A binder for this site on a LexA family protein from Variovorax has to deal with mixed chemistry. The surface is largely helical, and it sets phenylalanine rings and small alanines among amide side chains, lysines and acidic residues. Covering the nonpolar parts means also approaching polar groups that need either water or a hydrogen-bonding partner.

Target sequence: MTTKLTAKQTAVLNFMQQFEAENDNMPTMPVIARHFGYASTNAANDHVQALVRAGRLERLQGQVGFRFTREATA

Starting minibinder, 89 residues: SSEEEEAESDLRDLLTGALSSAKLNKIAGAKTEEEILALSDEEELPAIRTLVQIFKLFRAEGPKAVEKIMDLVTEFNKLVLAARAAAKS

Computed backbone of the complex, before any changes:
């Protein structure tokens, strides 16, 4: 039903939640990549896409970015 | 081992959204609960107690503990968010 997240996907979700709480905006792909030491933003984007597929994030309409779904806060 | 190193890296990634690597290293290196509590502010204590539970479980079970730890990591993240909200108010 709801998809079980991997440890890496959970780590990205947790970081995004803490970042949003502290900064009042979502981190960009470069910010995520820098935090985890990814060589490129592709790895960050892959994890964010997995979170969207798992129902924890949704893409904003008409602009760049994502927001948490109700499931991401449970 | 390589598997243990990967699991430790995953655990660190799970926790560094909430606490700096430097603070996590100090807490992970402490031998007693008293040492751990000395590293903490009062607002952080519930989160730090959960972190101690996470480290104890990981030490006891190694890489297999990551799946069991996930509920505790969720609780830890919520407790850090609550501590930061309290500090702002």
């Amino acid at each position: 039903m709801t998809t079980k997240l991997t440890a890496k996907q959970t780590a990205v979700l947790n970081f995004m939640q803490q970042f949003e709480a502290e900064n009042d905006n979502m981190p960009t792909m470069p910010v995520i990549a820098r935090h985890f030491g990814y060589a490129s933003t592709n790895a960050a984007n892959d994890h964010v896409q997995a979170l969207v597929r798992a129902g924890r994030l949704e893409r904003l309409q008409g602009q760049v970015g994502f927001r948490f779904t109700r499931e991401a806060t449970a | 081992s390589s598997e243990e190193e990967e699991a430790e890296s995953d655990l660190r990634d799970l926790l560094t959204g909430a606490l700096s690597s430097a603070k996590l290293n100090k807490i992970a290196g402490a031998k007693t609960e008293e040492e751990i509590l000395a590293l903490s502010d009062e607002e952080e204590l519930p989160a730090i107690r959960t972190l101690v539970q996470i480290f104890k479980l990981f030490r006891a079970e190694g890489p297999k503990a990551v799946e069991k730890i996930m509920d505790l990591v969720t609780e830890f993240n919520k407790l850090v968010l609550a501590a930061r909200a309290a500090a702002k108010s």

All structures and changes in binding described here are predicted by computation, and none is measured.

The starting binder meets the target with helices 1 and 4. On helix 1, Asp10 forms a salt bridge with target Lys8, Leu14 lies against target Ala7, Thr10 and Ala11, and Thr16 hydrogen-bonds to target His35. On helix 4, Asn77, Val80, Leu81 and Arg84 gather around target Gln18, and Arg84 also pairs with target Glu22.

Round 1 tries Leu81→His, which ranks far worse than the starting design. The leucine on helix 4 rests against target Gln18, whereas the histidine variant cannot be placed on the target with confidence. A polar ring may be a poor substitute for an aliphatic surface here, though there are no reliable new contacts to check that against.

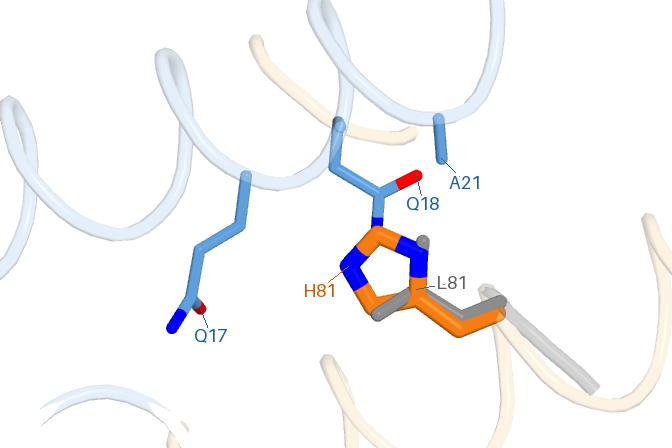
Leu81→His laid onto the earlier pose near target Gln17, Gln18 and Ala21, with the old side chain in gray, the new one in orange and target residues in blue. In every panel, a dashed line is a polar contact in that particular model; the discussion ignores those that don't recur across predictions.

Round 2, Asp13→Ser/Glu67→Asp, also scores far below the start. Asp13 on helix 1 lies against target Phe36, and Glu67 on helix 4 only grazes target Lys4. Both side chains get shorter, one loses its charge, and no dependable complex emerges. Either replacement could be responsible.

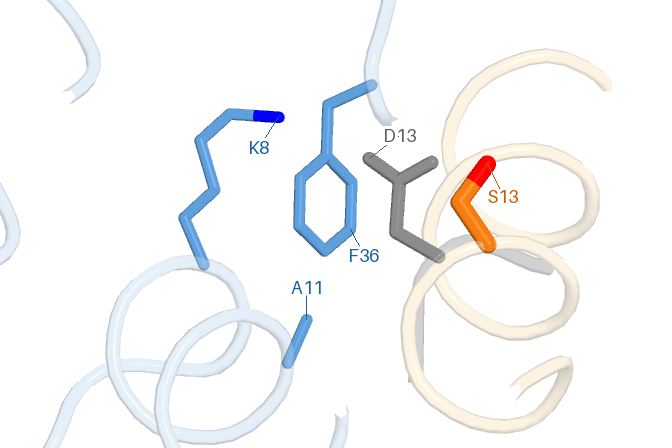
Asp13→Ser superimposed on the earlier pose, with target Lys8, Ala11 and Phe36.

In round 3, Asp13→Thr/Leu81→Phe is expected to reduce affinity sharply. A neutral, branched residue replaces the aspartate beside target Phe36, and a bulky ring replaces the leucine beside target Gln18. The binding geometry becomes uncertain, and the two effects cannot be separated.

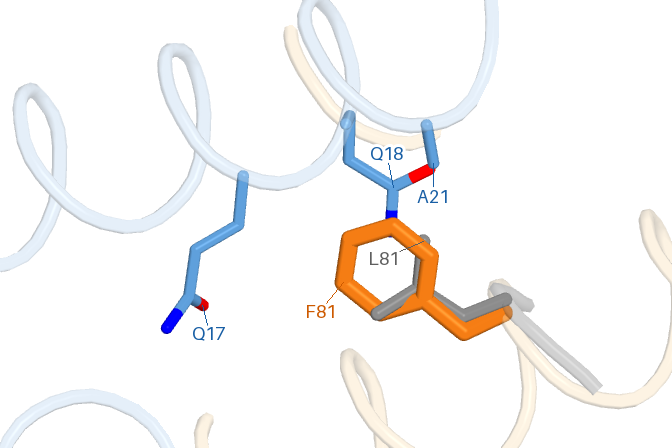
Leu81→Phe laid onto the earlier pose, with target Gln17, Gln18 and Ala21.

Round 4 makes Lys88→Leu and ranks far worse, so the starting design stays in place. At the end of helix 4, the lysine donates a hydrogen bond to the backbone of target Ala21. Leucine's side chain has no donor, which may be why this variant lacks a convincing docked position.

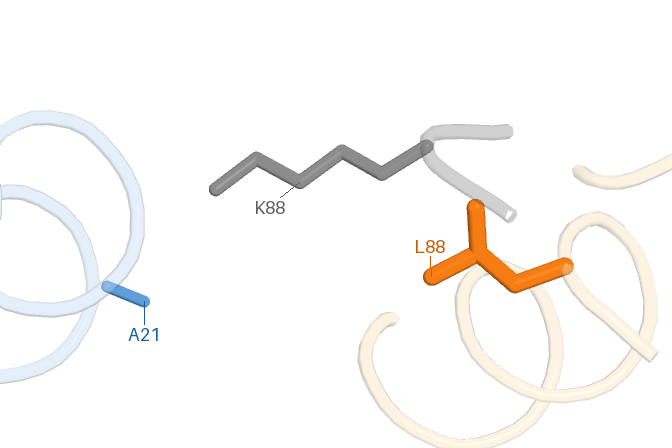
Lys88→Leu overlaid on the earlier pose beside target Ala21.

With Arg12→Lys in round 5, the design scores above the start and becomes the best design so far. Neither residue holds a steady contact with the target from this helix 1 position, but the neighbours shift. Binder Ser9 gains a hydrogen bond to target Lys8, and binder Thr16 now leans on target His35, bonding to it through the backbone in place of the side chain. Binder Asp13 and Leu14 lose their packing with target Phe36 and Ala11, respectively. The benefit looks indirect, and these contacts do not clearly explain it.

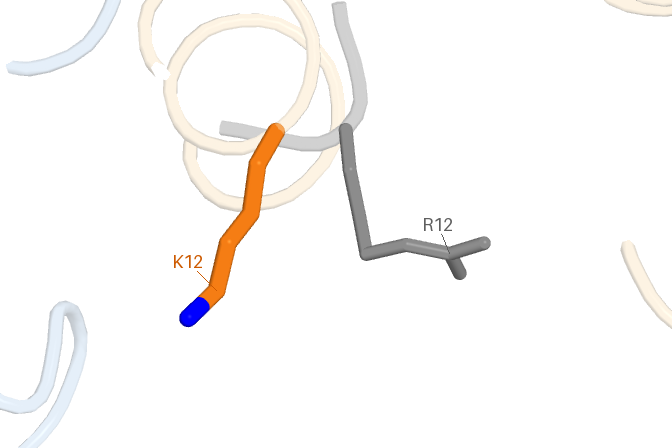
Arg12→Lys, with no target residue near enough to be drawn.

Round 6 adds Gly17→Phe, and the modelled interaction gets stronger, so Phe17 is carried forward with Lys12. The glycine on helix 1 faces a broad patch of the target while hardly reaching any of it. The new ring settles against target Asn14, Phe15, Gln18 and Phe36, and probably helps by filling a gap and burying aromatic surface.

Nearby, the backbone of binder Ser9 bonds to target Lys8, binder Lys12 bonds to the backbone of target Phe36, and binder Asp13 regains its contact with that phenylalanine. In exchange, the binder gives up backbone hydrogen bonds from Thr16 to target His35 and from Ala18 to target Gln18, along with Ser20's packing against target Phe15.

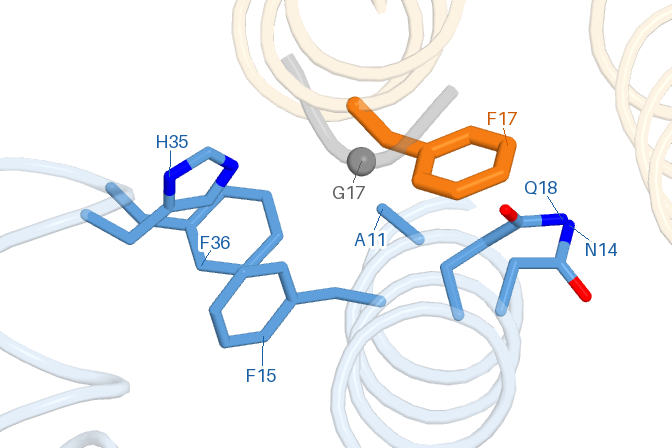
Gly17→Phe among target Ala11, Asn14, Phe15, Gln18, His35 and Phe36.

Round 7, Ser20→Trp, scores far below the best design so far. The serine, about a turn along helix 1 from Phe17, only brushes target His35. With tryptophan there, the prediction gives no trustworthy arrangement of the two proteins. The large indole may be hard to accommodate in this sequence context.

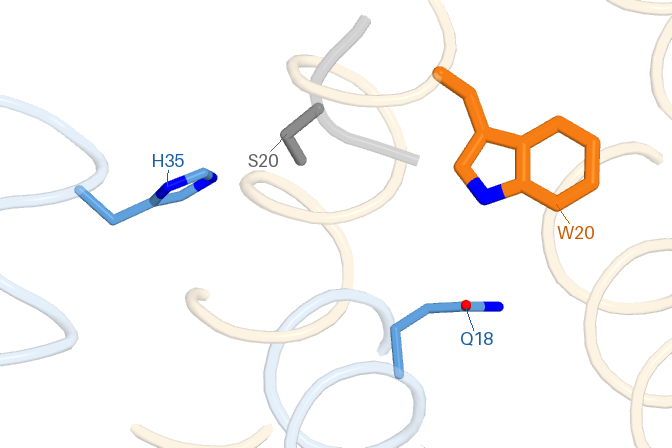
Ser20→Trp laid onto the earlier pose, with target Gln18 and His35.

Round 8 combines Ser20→Trp/Thr74→Gln and likewise ranks far worse. Thr74 on helix 4 is at the edge of contact with target Thr10 and Asn14. A longer amide could in principle reach them, but the complex is again poorly defined, so glutamine here does not offset the tryptophan.

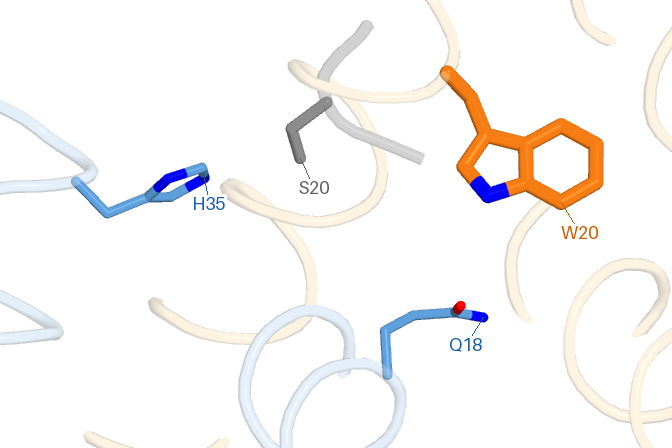
Ser20→Trp from the double variant, superimposed on the earlier pose near target Gln18 and His35.

Phe17→Leu/Ser21→Glu, in round 9, is expected to hurt binding badly. Leucine offers less surface than the ring that spans target Asn14, Phe15, Gln18 and Phe36, and glutamate puts a charge on helix 1 where serine lightly touches target Gln18. With no reliable placement for the variant, neither change can be singled out.

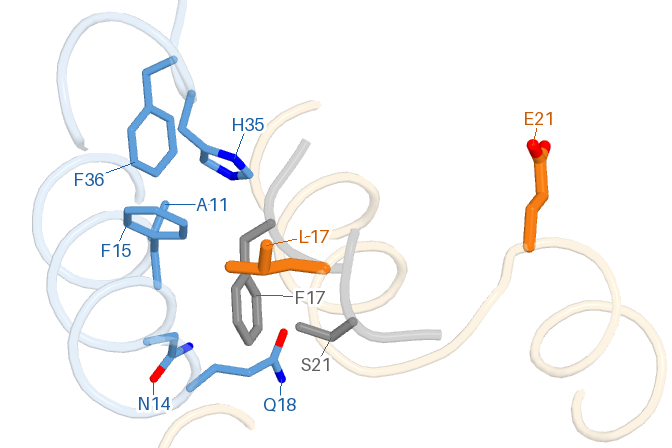
Phe17→Leu/Ser21→Glu with target Ala11, Asn14, Phe15, Gln18, His35 and Phe36.

Round 10 brings Asp13→Phe, and the modelled interaction gets much weaker. In the best design so far, Asp13 forms a salt bridge with target Lys8, hydrogen-bonds to target Tyr38 and lies against target Phe36. Phenylalanine touches all of these, plus target Val12 and His47, but cannot keep the polar bonds. Also lost are binder Ser9's backbone bond to target Lys8, binder Lys12's bond to target Phe36 and binder Leu14's packing with target Thr10. Wider nonpolar contact apparently does not repay the loss of a well-matched polar network.

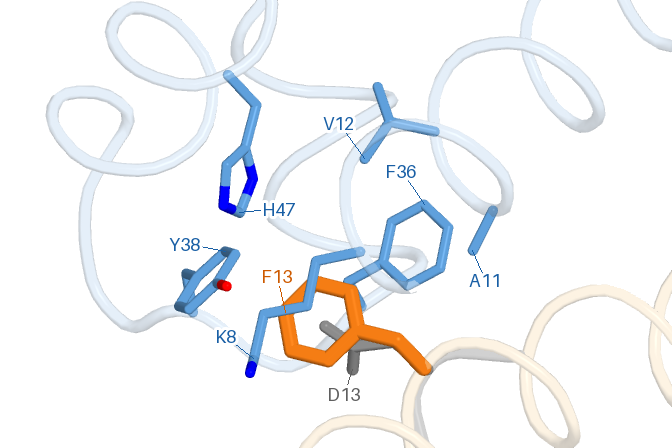
Asp13→Phe with target Lys8, Ala11, Val12, Phe36, Tyr38 and His47.

In round 11, Met70→Tyr/Lys78→Ile ranks far worse. On helix 4, Met70 lies across target Ala7 and Thr10, while Lys78 makes only glancing contact with the target's terminal Ala74. A rigid ring may fit less easily than flexible methionine, but the variant's position is unresolved and the isoleucine could contribute too.

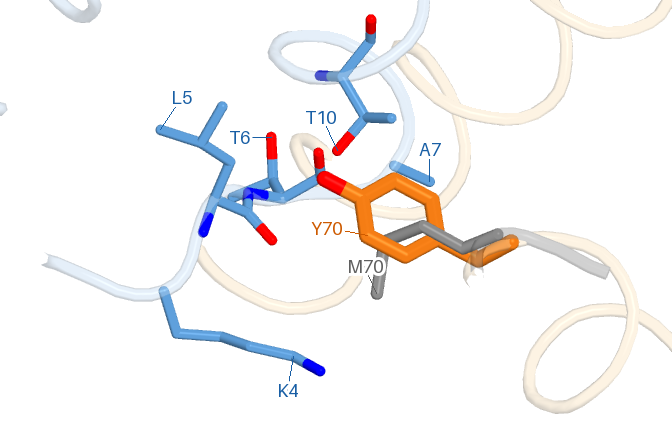
Met70→Tyr overlaid on the earlier pose, with target Lys4, Leu5, Thr6, Ala7 and Thr10.

Round 12, Thr74→Asn, scores about level with the best design so far and is not kept. Where threonine scarcely reaches target Thr10 and Asn14, asparagine makes a hydrogen bond to Asn14. Amides must give up bonds to water in order to pair, which may explain why the new contact brings no clear gain.

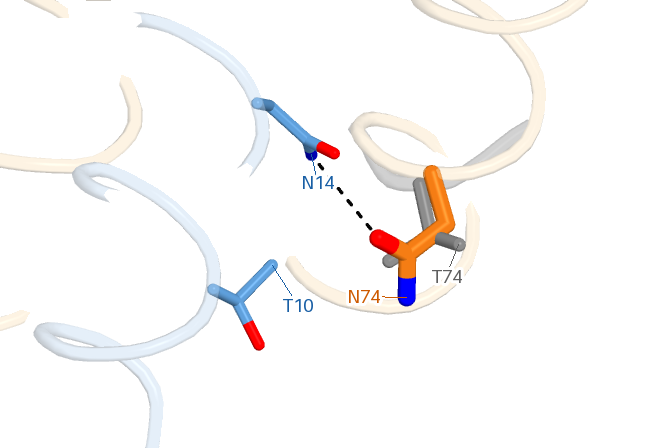
Thr74→Asn beside target Thr10 and Asn14.

Ser9→Glu in round 13 is expected to reduce affinity. The serine on helix 1 bonds to target Lys8 through both its side chain and its backbone. Glutamate keeps only the backbone bond and forms no salt bridge, despite its complementary charge. Binder Lys12 also loses its bond to the backbone of target Phe36. A short reach seems to matter more than charge at this position.

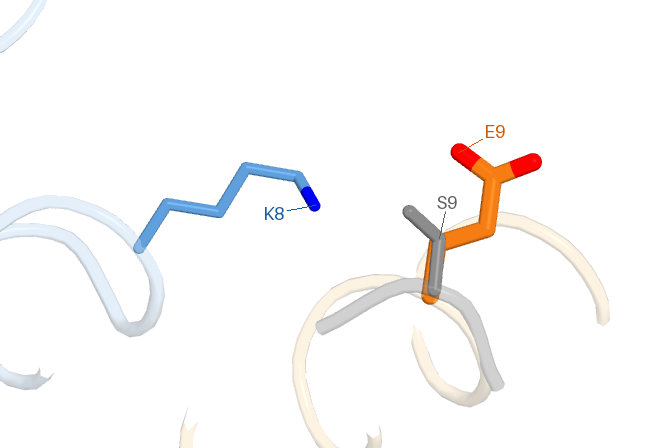
Ser9→Glu beside target Lys8.

Round 14 makes Ser20→Trp/Leu24→Val, which ranks far better, and both replacements are carried forward. In place of serine's marginal contact with target His35, the indole spreads over target Phe15, Gln18, Phe19 and His35, extending the aromatic cover begun by binder Phe17. Binder Asn25 also gains a hydrogen bond to target Gln18.

Neither leucine nor valine at binder position 24 touches the target steadily, yet valine is the only difference from the poorly ranked variant of round 7. It sits a helical turn from position 20, so the smaller side chain may leave room for the indole or let helix 1 adjust. Valine is never tried alone, which leaves its independent effect unknown.

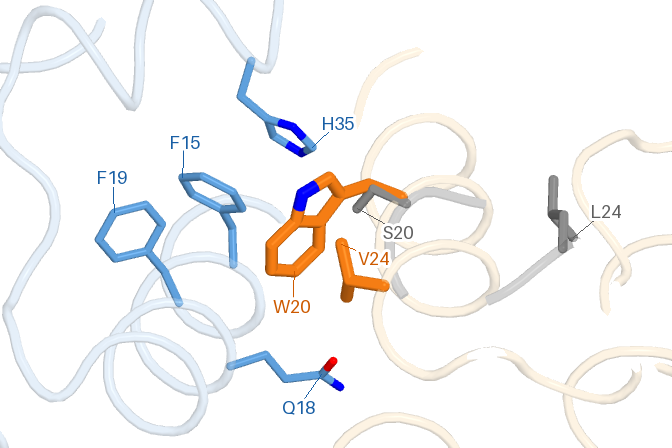
Ser20→Trp/Leu24→Val with target Phe15, Gln18, Phe19 and His35.

Round 15 applies Phe17→Gly and scores far below the new best design so far. The ring's packing against target Asn14, Phe15 and Gln18 dwindles to faint contact. Binder Thr16 recovers its backbone bond to target His35, but the binder loses Ser9's backbone bond to target Lys8, Lys12's bond to target Phe36 and Asp13's bond to target Tyr38. Phe17 therefore appears necessary even with Trp20 present, perhaps partly because it seats helix 1 for those polar contacts.

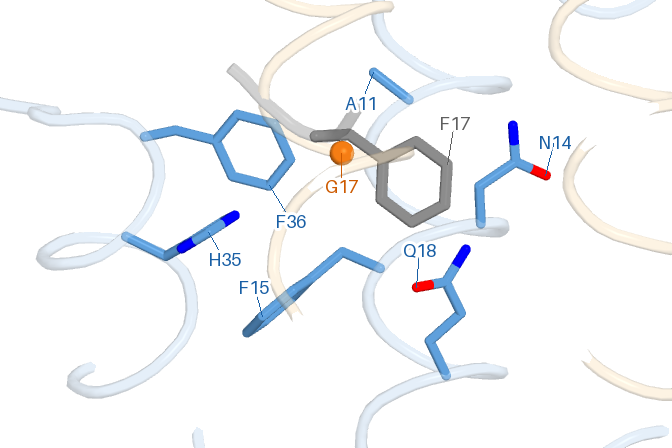
Phe17→Gly among target Ala11, Asn14, Phe15, Gln18, His35 and Phe36.

In round 16, Met70→Asn is expected to hurt binding greatly. Methionine covers target Ala7 and Thr10, both of which offer methyl groups. Asparagine is shorter and polar, so it probably cannot do the same, and the variant finds no well-supported binding mode.

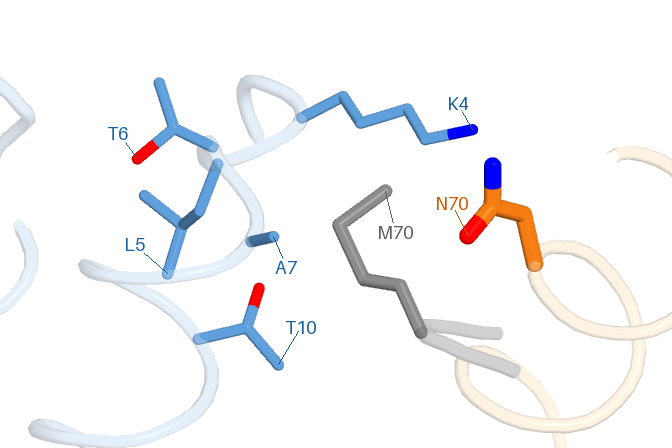
Met70→Asn laid onto the earlier pose, with target Lys4, Leu5, Thr6, Ala7 and Thr10.

Round 17 tries Ser9→Gln, and the modelled interaction gets weaker, so serine stays. Glutamine merely skims target Lys8, without the serine's side-chain or backbone hydrogen bonds, and binder Lys12 again lets go of target Phe36. Since neutral glutamine and charged glutamate both rank worse, their length is the likelier problem.

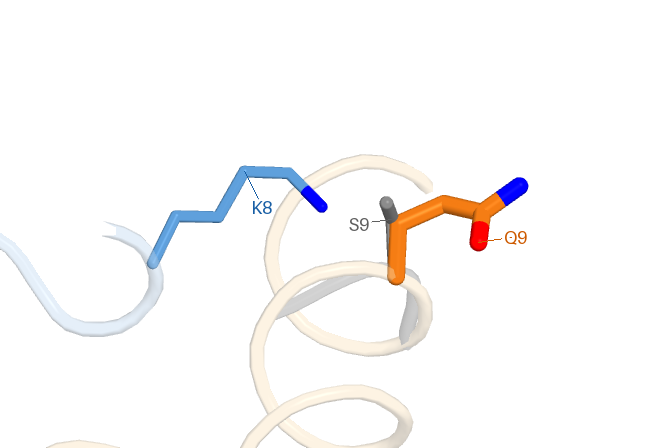
Ser9→Gln beside target Lys8.

The best design overall comes from round 14 and carries Arg12→Lys/Gly17→Phe/Ser20→Trp/Leu24→Val. It ranks far better than the start, and its interface is predicted with confidence.

Final sequence: SSEEEEAESDLKDLLTFALWSAKVNKIAGAKTEEEILALSDEEELPAIRTLVQIFKLFRAEGPKAVEKIMDLVTEFNKLVLAARAAAKS

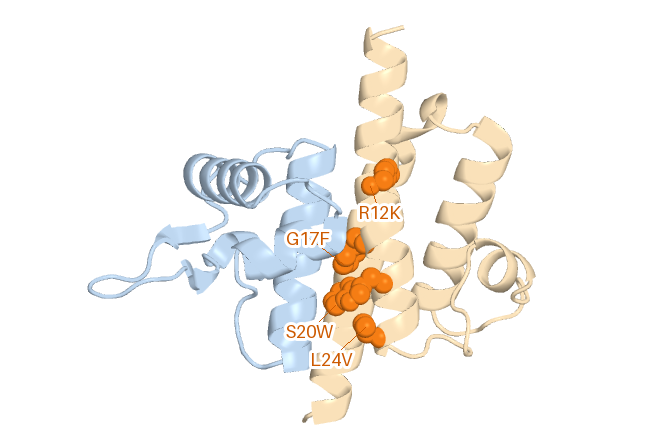
The whole final complex, with the target in pale blue, the binder in pale orange and the side chains that differ from the start as orange spheres.

Against this target, the predictions favor a helix 1 with an aromatic stretch and a polar stretch. Binder Phe17 and Trp20 together cover the patch around target Phe15, Gln18, Phe19 and His35, with tryptophan favored only in the company of Val24. Around target Lys8 and Tyr38, the preference is for short polar and acidic side chains, supplied by binder Ser9, Asp10 and Asp13, while binder Lys12 reaches the backbone of target Phe36. Between these stretches, binder Leu14 covers target Ala7 and Ala11.

On helix 4, the predictions favor keeping flexible, nonpolar Met70 over target Ala7 and Thr10, and aliphatic Leu81 against target Gln17 and Gln18. Lys88 also seems worth keeping, although it has no steady contact in the final model. Binder Glu67 and Asp71 pair with target Lys4, binder Asn77 bonds to the target's amide cluster, and binder Arg84 pairs with target Glu22, but none of these is tested on its own.

The changes to avoid, as modelled, are longer side chains at binder position 9, loss of the carboxylate at 13, loss of the ring at 17, tryptophan at 20 with leucine still at 24, and polar replacements at 70 or 81.